# Editing a minibinder against a Rhodobacterales VCBS repeat-containing protein

The target is a VCBS repeat-containing protein from Rhodobacterales.

Target sequence: MLRPLLLTLLALPAAGPSAAEDAAWPAEFAAIIASSSTLCEGFSVSPEAVSQRDLNGDGTLDWVLDTGGFACANSYGTFCGTGGCAVETLIAGVPGSLLLHSWEIETVSTTTTLTAPNRSGETVRFLWTGSEWQLQ

Starting binder: MSEILEELAEEFEEEFEEIFENIFEGDAHLFIELSRIMKRLQKRAKSIKEKKDYIDLVVEKMRDIGYFEDEDDAIAMRNMLYVRFAPLQ

The predicted pose of the binder on its target:
């Protein structure tokens, strides 16, 4: 004789979604965001500011914080200037920083680089050395 | 300023002259060089205040050579360096 335990057990996992909504940012970015929040009023971070990309071509997603996604209500302590915004990277736990107006990841053959425009609008390339970004 | 800060200021001034003479492809290259200098600062300065004082000196030198368009530009650079190299911890 089979005991039919009720289907109500299947509903329990869906009843507690609130705890799963914590931000999943690396601690290094959380520290930058916390420090940045003290420098202006009405500080906010757009959802697009933190992303994951394969920055060195090893097939593992790395972390990017683009501070162009920071906003201040009273903007006199802004985080972007004539050279653009800081773009923070975290690759295998190693931090890097660039100052960019925009950026993209490009892989040609087996080499992955970060590309960005220079002041003349020409594309320049940066290679991750394992410890820092190097202009190519 | 402290003895460490004075020593760092002298090192930066020499290095800055070389970096500025070679600014040729945009602000990302300058920021890479500044980041290298700031990493040395993090290893040598002993307090958040010393790090901030050094960063203020760096920004002042950049202002003196006419790097910034206006004061808001200088404030943005200071903030970028502060949050990365003199974080509140």
């Amino acid at each position: 004789m089979l005991r039919p335990l009720l289907l109500t057990l299947l509903a329990l996992p869906a009843a507690g979604p609130s705890a799963a909504e914590d931000a999943a940012w690396p601690a290094e970015f959380a520290a930058i965001i916390a420090s940045s929040s003290t420098l202006c009023e009405g500080f906010s971070v757009s959802p697009e500011a933190v992303s994951q990309r394969d920055l060195n071509g090893d097939g593992t997603l790395d972390w990017v914080l683009d501070t162009g996604g920071f906003a201040c209500a009273n903007s006199y302590g802004t985080f972007c200037g004539t050279g653009g915004c800081a773009v923070e990277t975290l690759i295998a736990g190693v931090p890097g920083s660039l100052l960019l107006h925009s950026w993209e990841i490009e892989t040609v053959s087996t080499t992955t680089t970060l590309t960005a425009p220079n002041r003349s609008g020409e594309t320049v390339r940066f290679l991750w050395t394992g410890s820092e970004w190097q202009l190519q | 300023m402290s003895e460490i800060l004075e020593e760092l200021a002298e090192e930066f001034e020499e290095e800055f002259e070389e970096i500025f003479e070679n600014i040729f492809e945009g602000d990302a290259h300058l920021f890479i060089e500044l980041s290298r200098i700031m990493k040395r600062l993090q290893k040598r300065a002993k307090s958040i205040k010393e790090k901030k004082d050094y960063i203020d000196l760096v920004v002042e030198k950049m202002r003196d050579i006419g790097y910034f368009e206006d004061e808001d530009d200088a404030i943005a650079m200071r903030n970028m360096l502060y949050v990365r190299f003199a974080p509140l911890q």

Every structure and outcome here is a computed prediction, with nothing measured in the lab.

## Round 1: A76F + L88R

What do a ring in the binder's helix 4 and a charge in its tail do?

Result: Predicted binding is about unchanged, so the starting design remains the incumbent, the best so far. Ala76 touches target Cys80, while Phe76 also reaches target Phe79, Gly81 and Leu99. However, Arg88 gives up leucine's contact with target Thr38, and binder Asn79 loses its hydrogen bond to the backbone of target Thr78. Gains and losses may cancel.

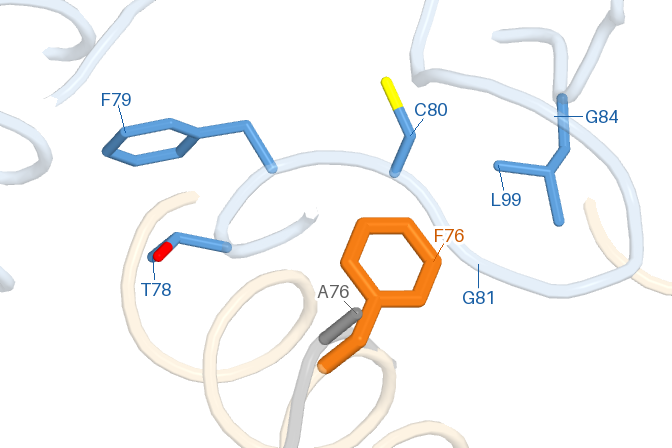
A76F, with the old side chain gray, the new one orange, and target residues including Phe79, Cys80 and Leu99 blue. Dashes in these pictures mark polar contacts in a single prediction; the text goes by what most predictions agree on, which may be fewer bonds.

## Round 2: L88V

Does it matter if the binder's tail leucine shrinks to valine?

Result: The prediction is essentially a tie, and Leu88 stays. Leucine rests on target Thr38, whereas valine only grazes target Ser35, suggesting that the tail contact contributes little.

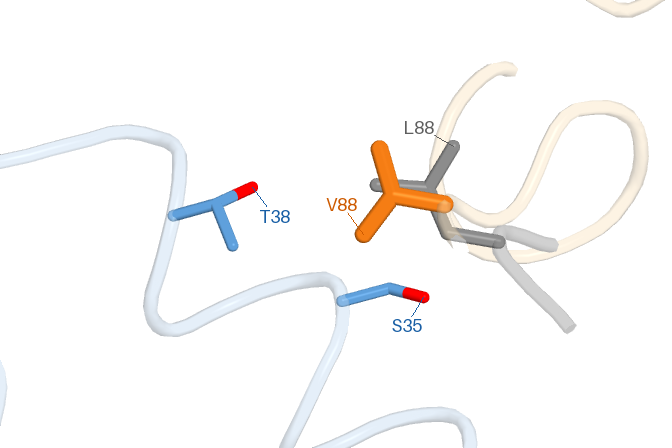
L88V beside target Ser35 and Thr38.

## Round 3: D73T + V83I

How does helix 4 fare with threonine at 73 and isoleucine at 83?

Result: The modelled interaction gets much weaker. Binder Asp73 hydrogen-bonds to both the backbone and side chain of target Thr82, while Thr73 only skims that loop. Ile83 trades target Ser35 for the target's hydrophobic Ile32, Leu39 and Phe79. The lost hydrogen bonds are the likelier cause, though neither edit is isolated.

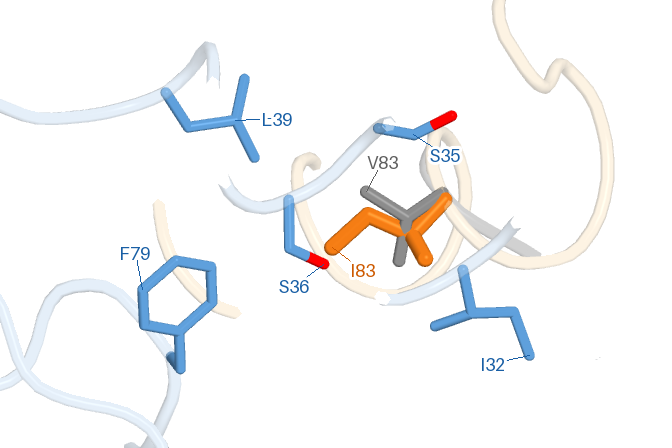
V83I among target Ile32, Ser35, Ser36, Leu39 and Phe79.

## Round 4: F31N

What happens when a ring in the binder's helix 2 becomes a small polar amide?

Result: The variant is predicted to bind worse. Phe31 lies across a target strand at Ser97, Leu98 and Leu99. Asn31 hydrogen-bonds to the Leu99 backbone but leaves Ser97, and its binder neighbours Asp27 and Ile32 lose some packing too. The new bond apparently cannot replace the ring's broad surface.

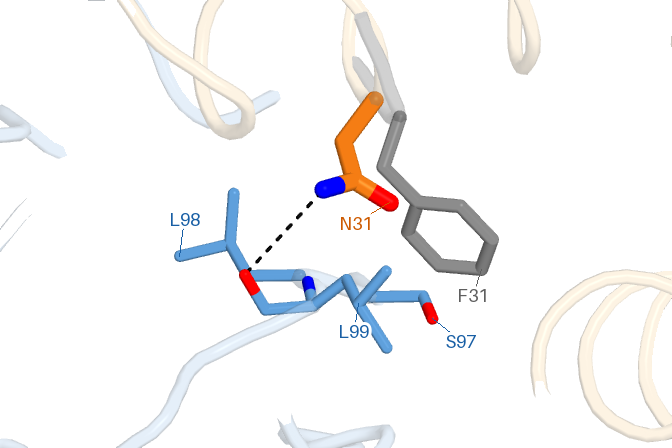
F31N against target Ser97, Leu98 and Leu99.

## Round 5: H29Y + R36H

What if helix 2 carries tyrosine at 29 and histidine at 36?

Result: The pair comes out roughly level in the prediction and is not kept. Binder His29 touches target Leu135, but Tyr29 finds no lasting partner. The salt bridge from binder Arg36 to target Glu132 becomes a hydrogen bond from His36. Neither original contact looks essential, although the edits could offset each other.

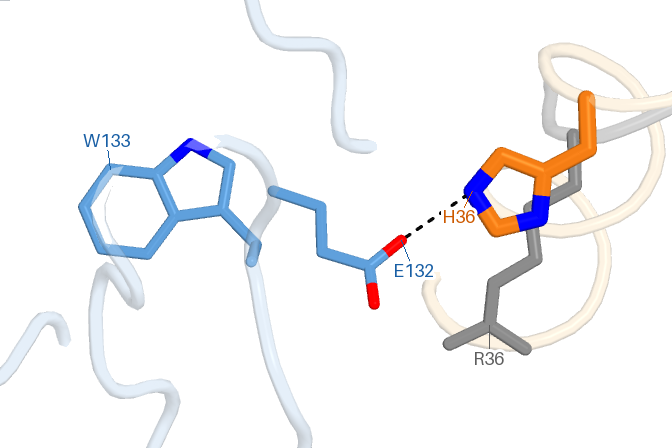
R36H near target Glu132 and Trp133.

## Round 6: R36K

How does lysine compare with arginine at binder position 36?

Result: Predicted binding is improved, and R36K is carried forward in a new incumbent. Both positive side chains form a salt bridge with target Glu132, and binder Asp27 slips away from target Leu99. Lysine's shorter reach may suit the spacing, but the contacts do not explain the gain.

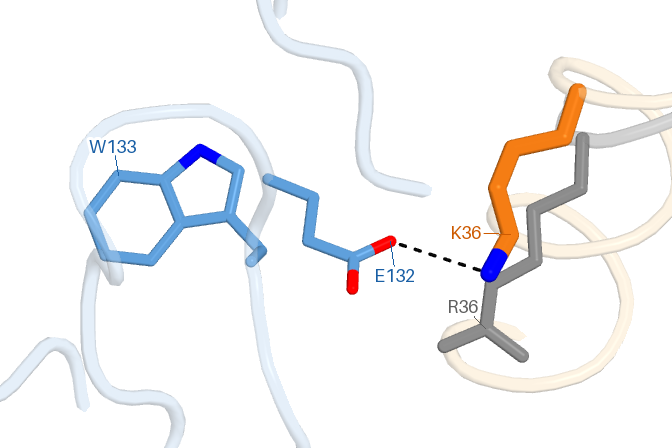
R36K near target Glu132 and Trp133.

## Round 7: I32L

What does moving the branch point of binder Ile32 do?

Result: Leucine comes out behind in the prediction. Either side chain extends from helix 2 to the target's hydrophobic Leu98, Phe126 and Trp133. With the partners unchanged, a closer fit for isoleucine is only a guess.

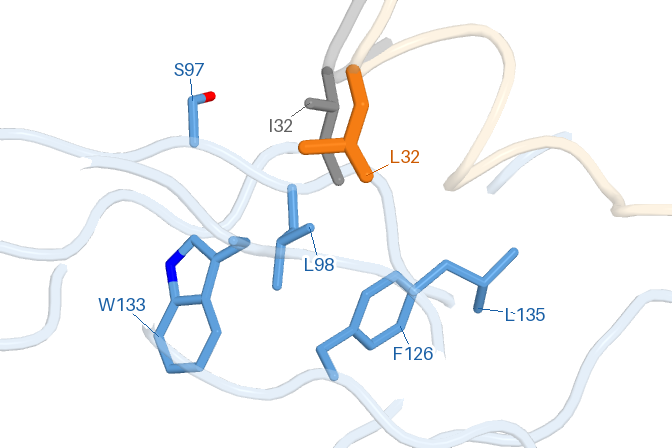
I32L with target residues including Leu98, Phe126 and Trp133.

## Round 8: F31L

How does leucine, hydrophobic but ringless, fare at binder position 31?

Result: Predicted binding is sharply reduced. In the incumbent, Phe31 touches target Ala86, Ser97, Leu98 and Leu99. Leu31 loses Leu98, and binder Asp27 stops packing against target Arg119. Hydrophobicity alone seems insufficient, perhaps because a flat ring covers the strand better than a branched chain.

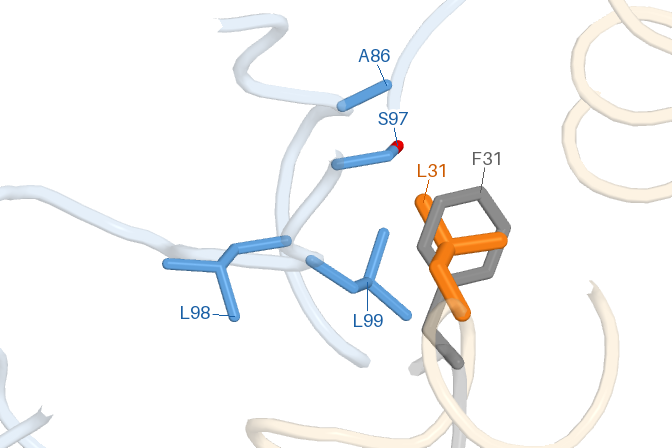
F31L beside target Ala86, Ser97, Leu98 and Leu99.

## Round 9: D73N

What if binder Asp73 keeps its shape but becomes neutral?

Result: The modelled interaction gets weaker. Asn73 retains the hydrogen bonds to target Thr82 and the packing against Gly81 and Thr82, so the contacts offer no explanation. A charged carboxylate generally accepts stronger hydrogen bonds than an amide, which may matter here.

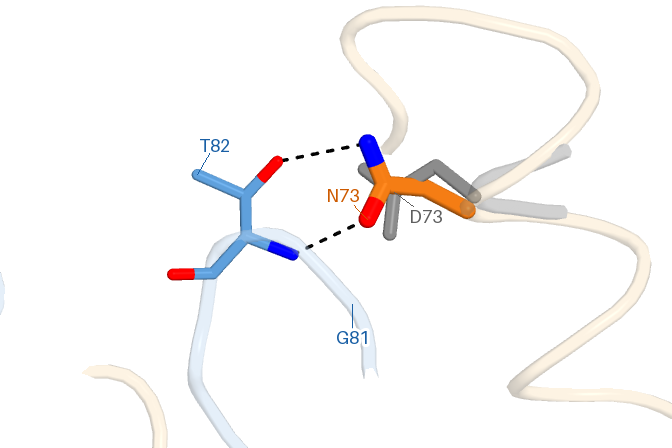
D73N at target Gly81 and Thr82.

## Round 10: K36Y

How does tyrosine do in place of binder Lys36?

Result: It is predicted to bind worse, so lysine stays. Tyr36 touches target Glu132 and hydrogen-bonds to it, but cannot form a salt bridge. Losing the charge may hurt, though the tie in round 5 suggests charge is not the whole story.

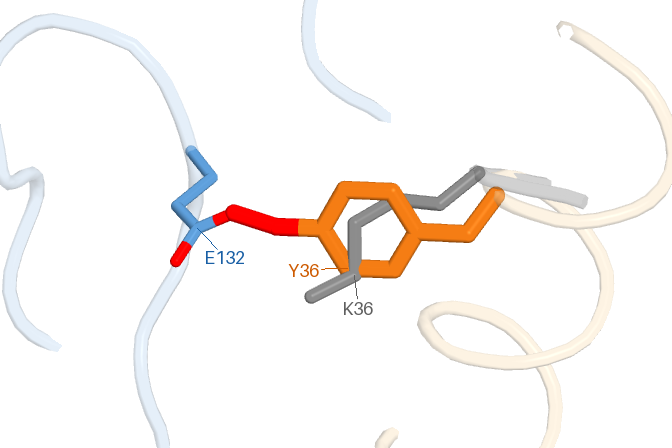
K36Y next to target Glu132.

## Round 11: F31Y + R84V

What comes of adding a hydroxyl to the binder's ring at 31 while swapping Arg84 for valine?

Result: The pair comes out ahead in the prediction, and both edits join R36K in the incumbent. Tyr31 still covers target Ser97, Leu98 and Leu99, though no longer Ala86. Val84, in helix 4, touches target Glu88 without arginine's salt bridge. Elsewhere, binder Lys39 gains a hydrogen bond to the backbone of target Pro95, and binder Met80 reaches target Phe79 and Cys85. The helices may settle more snugly, but neither edit can be credited alone.

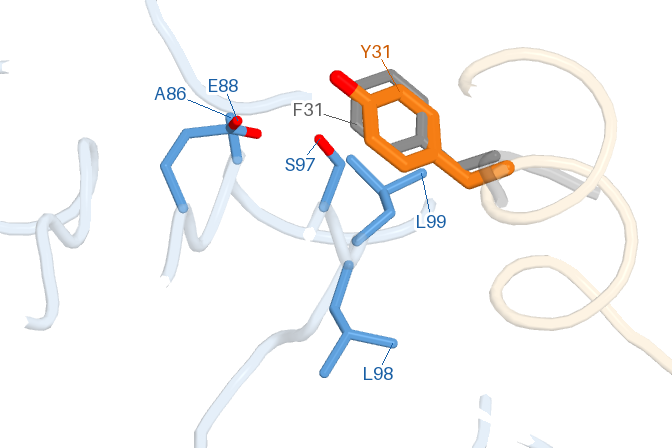
F31Y with target Ala86, Glu88, Ser97, Leu98 and Leu99.

## Round 12: V83F

What does a large aromatic side chain do at binder position 83?

Result: Predicted binding is reduced. Val83 sits against a target helix at Ile32, Ser35, Ser36 and Leu39. Phe83 keeps these and adds target Thr67, Phe70 and Phe79, but binder Ala76 and Met80 both lose target Cys80. The ring may lever helix 4 away from that loop, gaining contacts at its neighbours' expense.

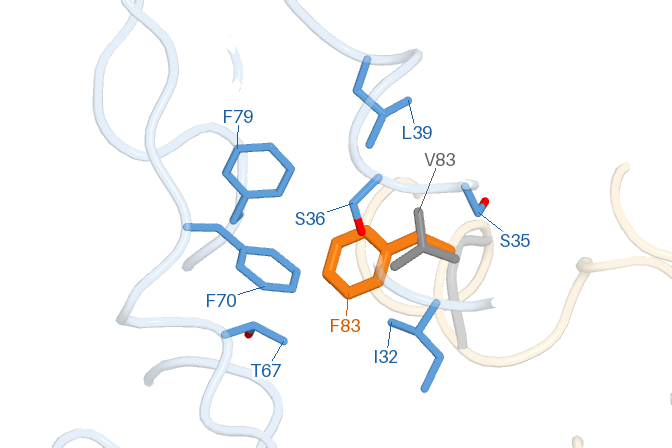
V83F among target residues including Ile32, Leu39, Phe70 and Phe79.

## Round 13: Y31I

What happens with isoleucine in place of binder Tyr31?

Result: The variant falls far behind in the prediction. Ile31 holds target Leu98 and Leu99 but misses Ser97. Binder Asp27 also loses target Gly83, and binder Met80 loses target Phe79 and Cys80, suggesting that the ring helps seat both helices.

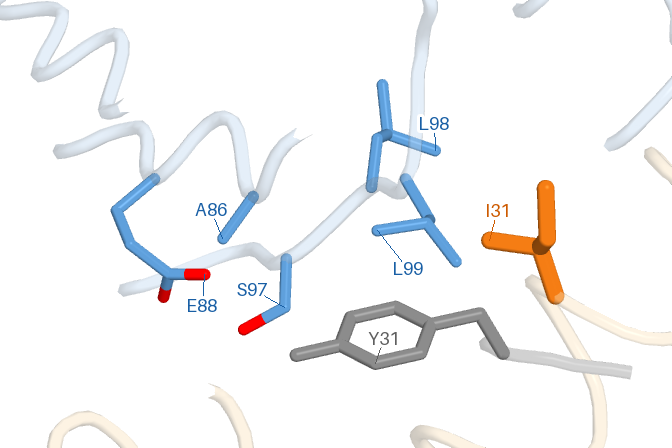
Y31I with target residues including Ser97, Leu98 and Leu99.

## Round 14: Y67F + D73I

What if binder Tyr67 sheds its hydroxyl and Asp73 turns hydrophobic?

Result: This design is predicted to bind much worse. Ile73 touches target Thr82, but its side chain cannot hydrogen-bond. Tyr67, in a loop, only brushes target Leu99 and Arg119, and Phe67 makes no consistent contact. Binder Ala76 also leaves target Cys80. Given rounds 3 and 9, D73I is the main suspect, although Y67F may contribute.

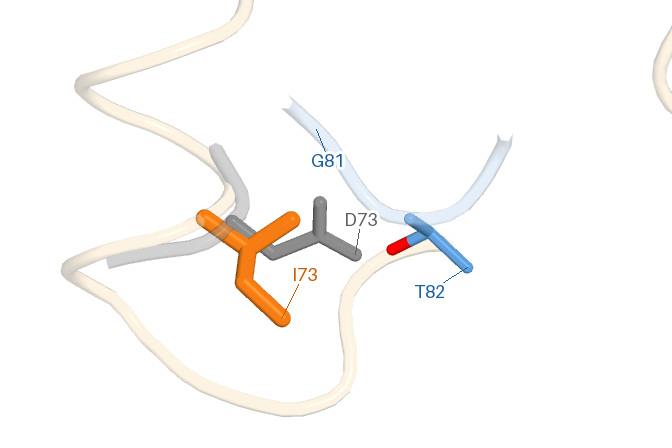
D73I at target Gly81 and Thr82.

## Round 15: Y31R + V83E

How does the binder respond to charges at 31 and 83?

Result: Predicted binding is greatly reduced. The variant cannot be placed reliably on the target, so its contacts are unknown. Tyr31 and Val83 both cover partly hydrophobic target surfaces, where burying a charge is plausibly costly, but either edit could be responsible.

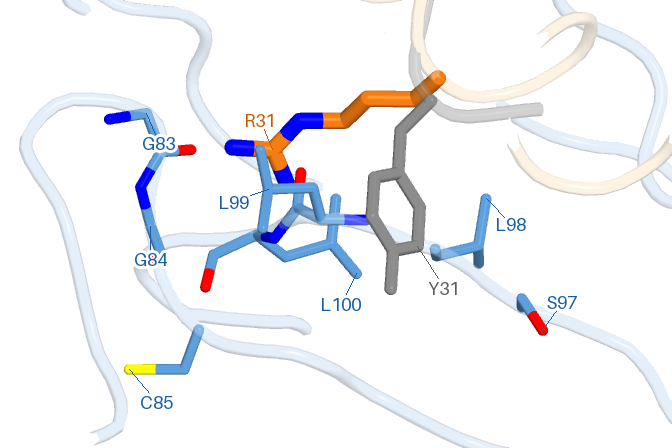
Y31R, with the variant overlaid on the incumbent's pose, near target residues including Ser97, Leu98 and Leu99.

## Round 16: Y31V + P87T

What about valine at binder position 31, together with threonine in the tail?

Result: The modelled interaction becomes far weaker. Like isoleucine, Val31 keeps target Leu98 and Leu99 but loses Ser97, while binder Ala28 shifts from target Phe126 to Val124. Thr87 rests against target Ser35, which proline scarcely reaches. The missing ring is the probable cause, though P87T is never tested alone.

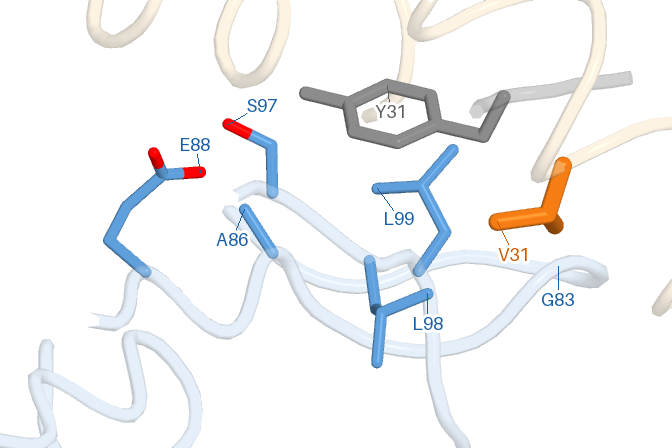
Y31V with target residues including Gly83, Ser97, Leu98 and Leu99.

## Round 17: S35Q + P87E

What do longer polar side chains do at binder positions 35, in helix 2, and 87?

Result: The pair comes out behind in the prediction and is dropped. The original residues hardly meet the target, whereas Gln35 hydrogen-bonds to the backbone of target Ser97 and Glu87 bonds to target Ser35. Meanwhile, binder Ile32 loses target Trp133, binder Lys36 loses its salt bridge, and binder Lys39 loses its bond to target Pro95. The new bonds seem to displace more useful contacts.

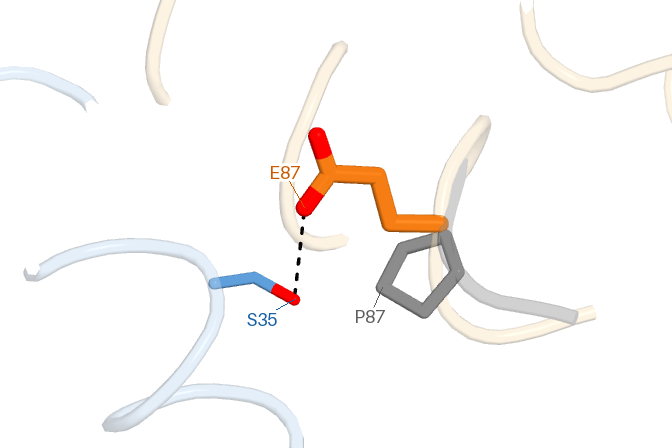
P87E beside target Ser35.

## The final design

The best design is the incumbent from round 11, carrying F31Y + R36K + R84V. It is predicted to bind far better than the start, and its interface is modelled with confidence.

Final binder: MSEILEELAEEFEEEFEEIFENIFEGDAHLYIELSKIMKRLQKRAKSIKEKKDYIDLVVEKMRDIGYFEDEDDAIAMRNMLYVVFAPLQ

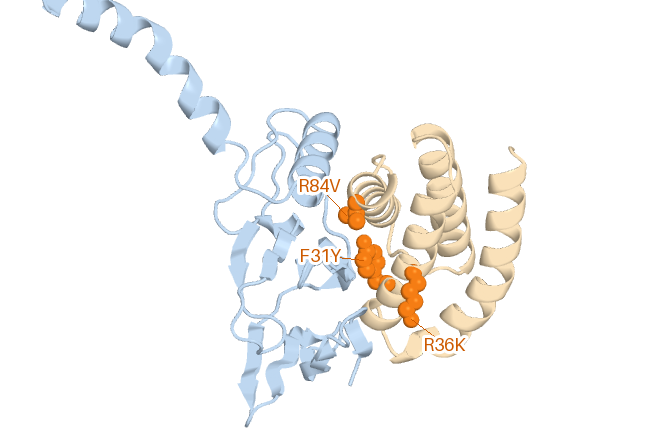
The final complex, with the target pale blue, the binder pale orange, and the side chains changed by F31Y + R36K + R84V as orange spheres.

## What this target wants from a binder

On binder helix 2, the predictions favor an aromatic ring at 31, lying across target Ser97, Leu98 and Leu99. They prefer isoleucine to leucine at 32, against target Leu98, Phe126 and Trp133. At 36, opposite target Glu132, they prefer lysine to arginine or tyrosine.

On helix 4, they favor aspartate at 73 for hydrogen bonding to target Thr82, and a compact hydrophobic residue, valine, at 83. Between these, binder Ala76 and Met80 cover target Cys80, and binder Asn79 bonds to the backbone of target Thr78, though 79 and 80 are never edited. The salt bridge from 84 appears dispensable, at least alongside Tyr31, and binder positions 29 and 88 look tolerant.

The predictions argue against removing the ring at 31, replacing Asp73 even with asparagine, crowding 83 with phenylalanine, or charging 31 and 83 together. They also suggest checking what each new contact costs elsewhere on the interface.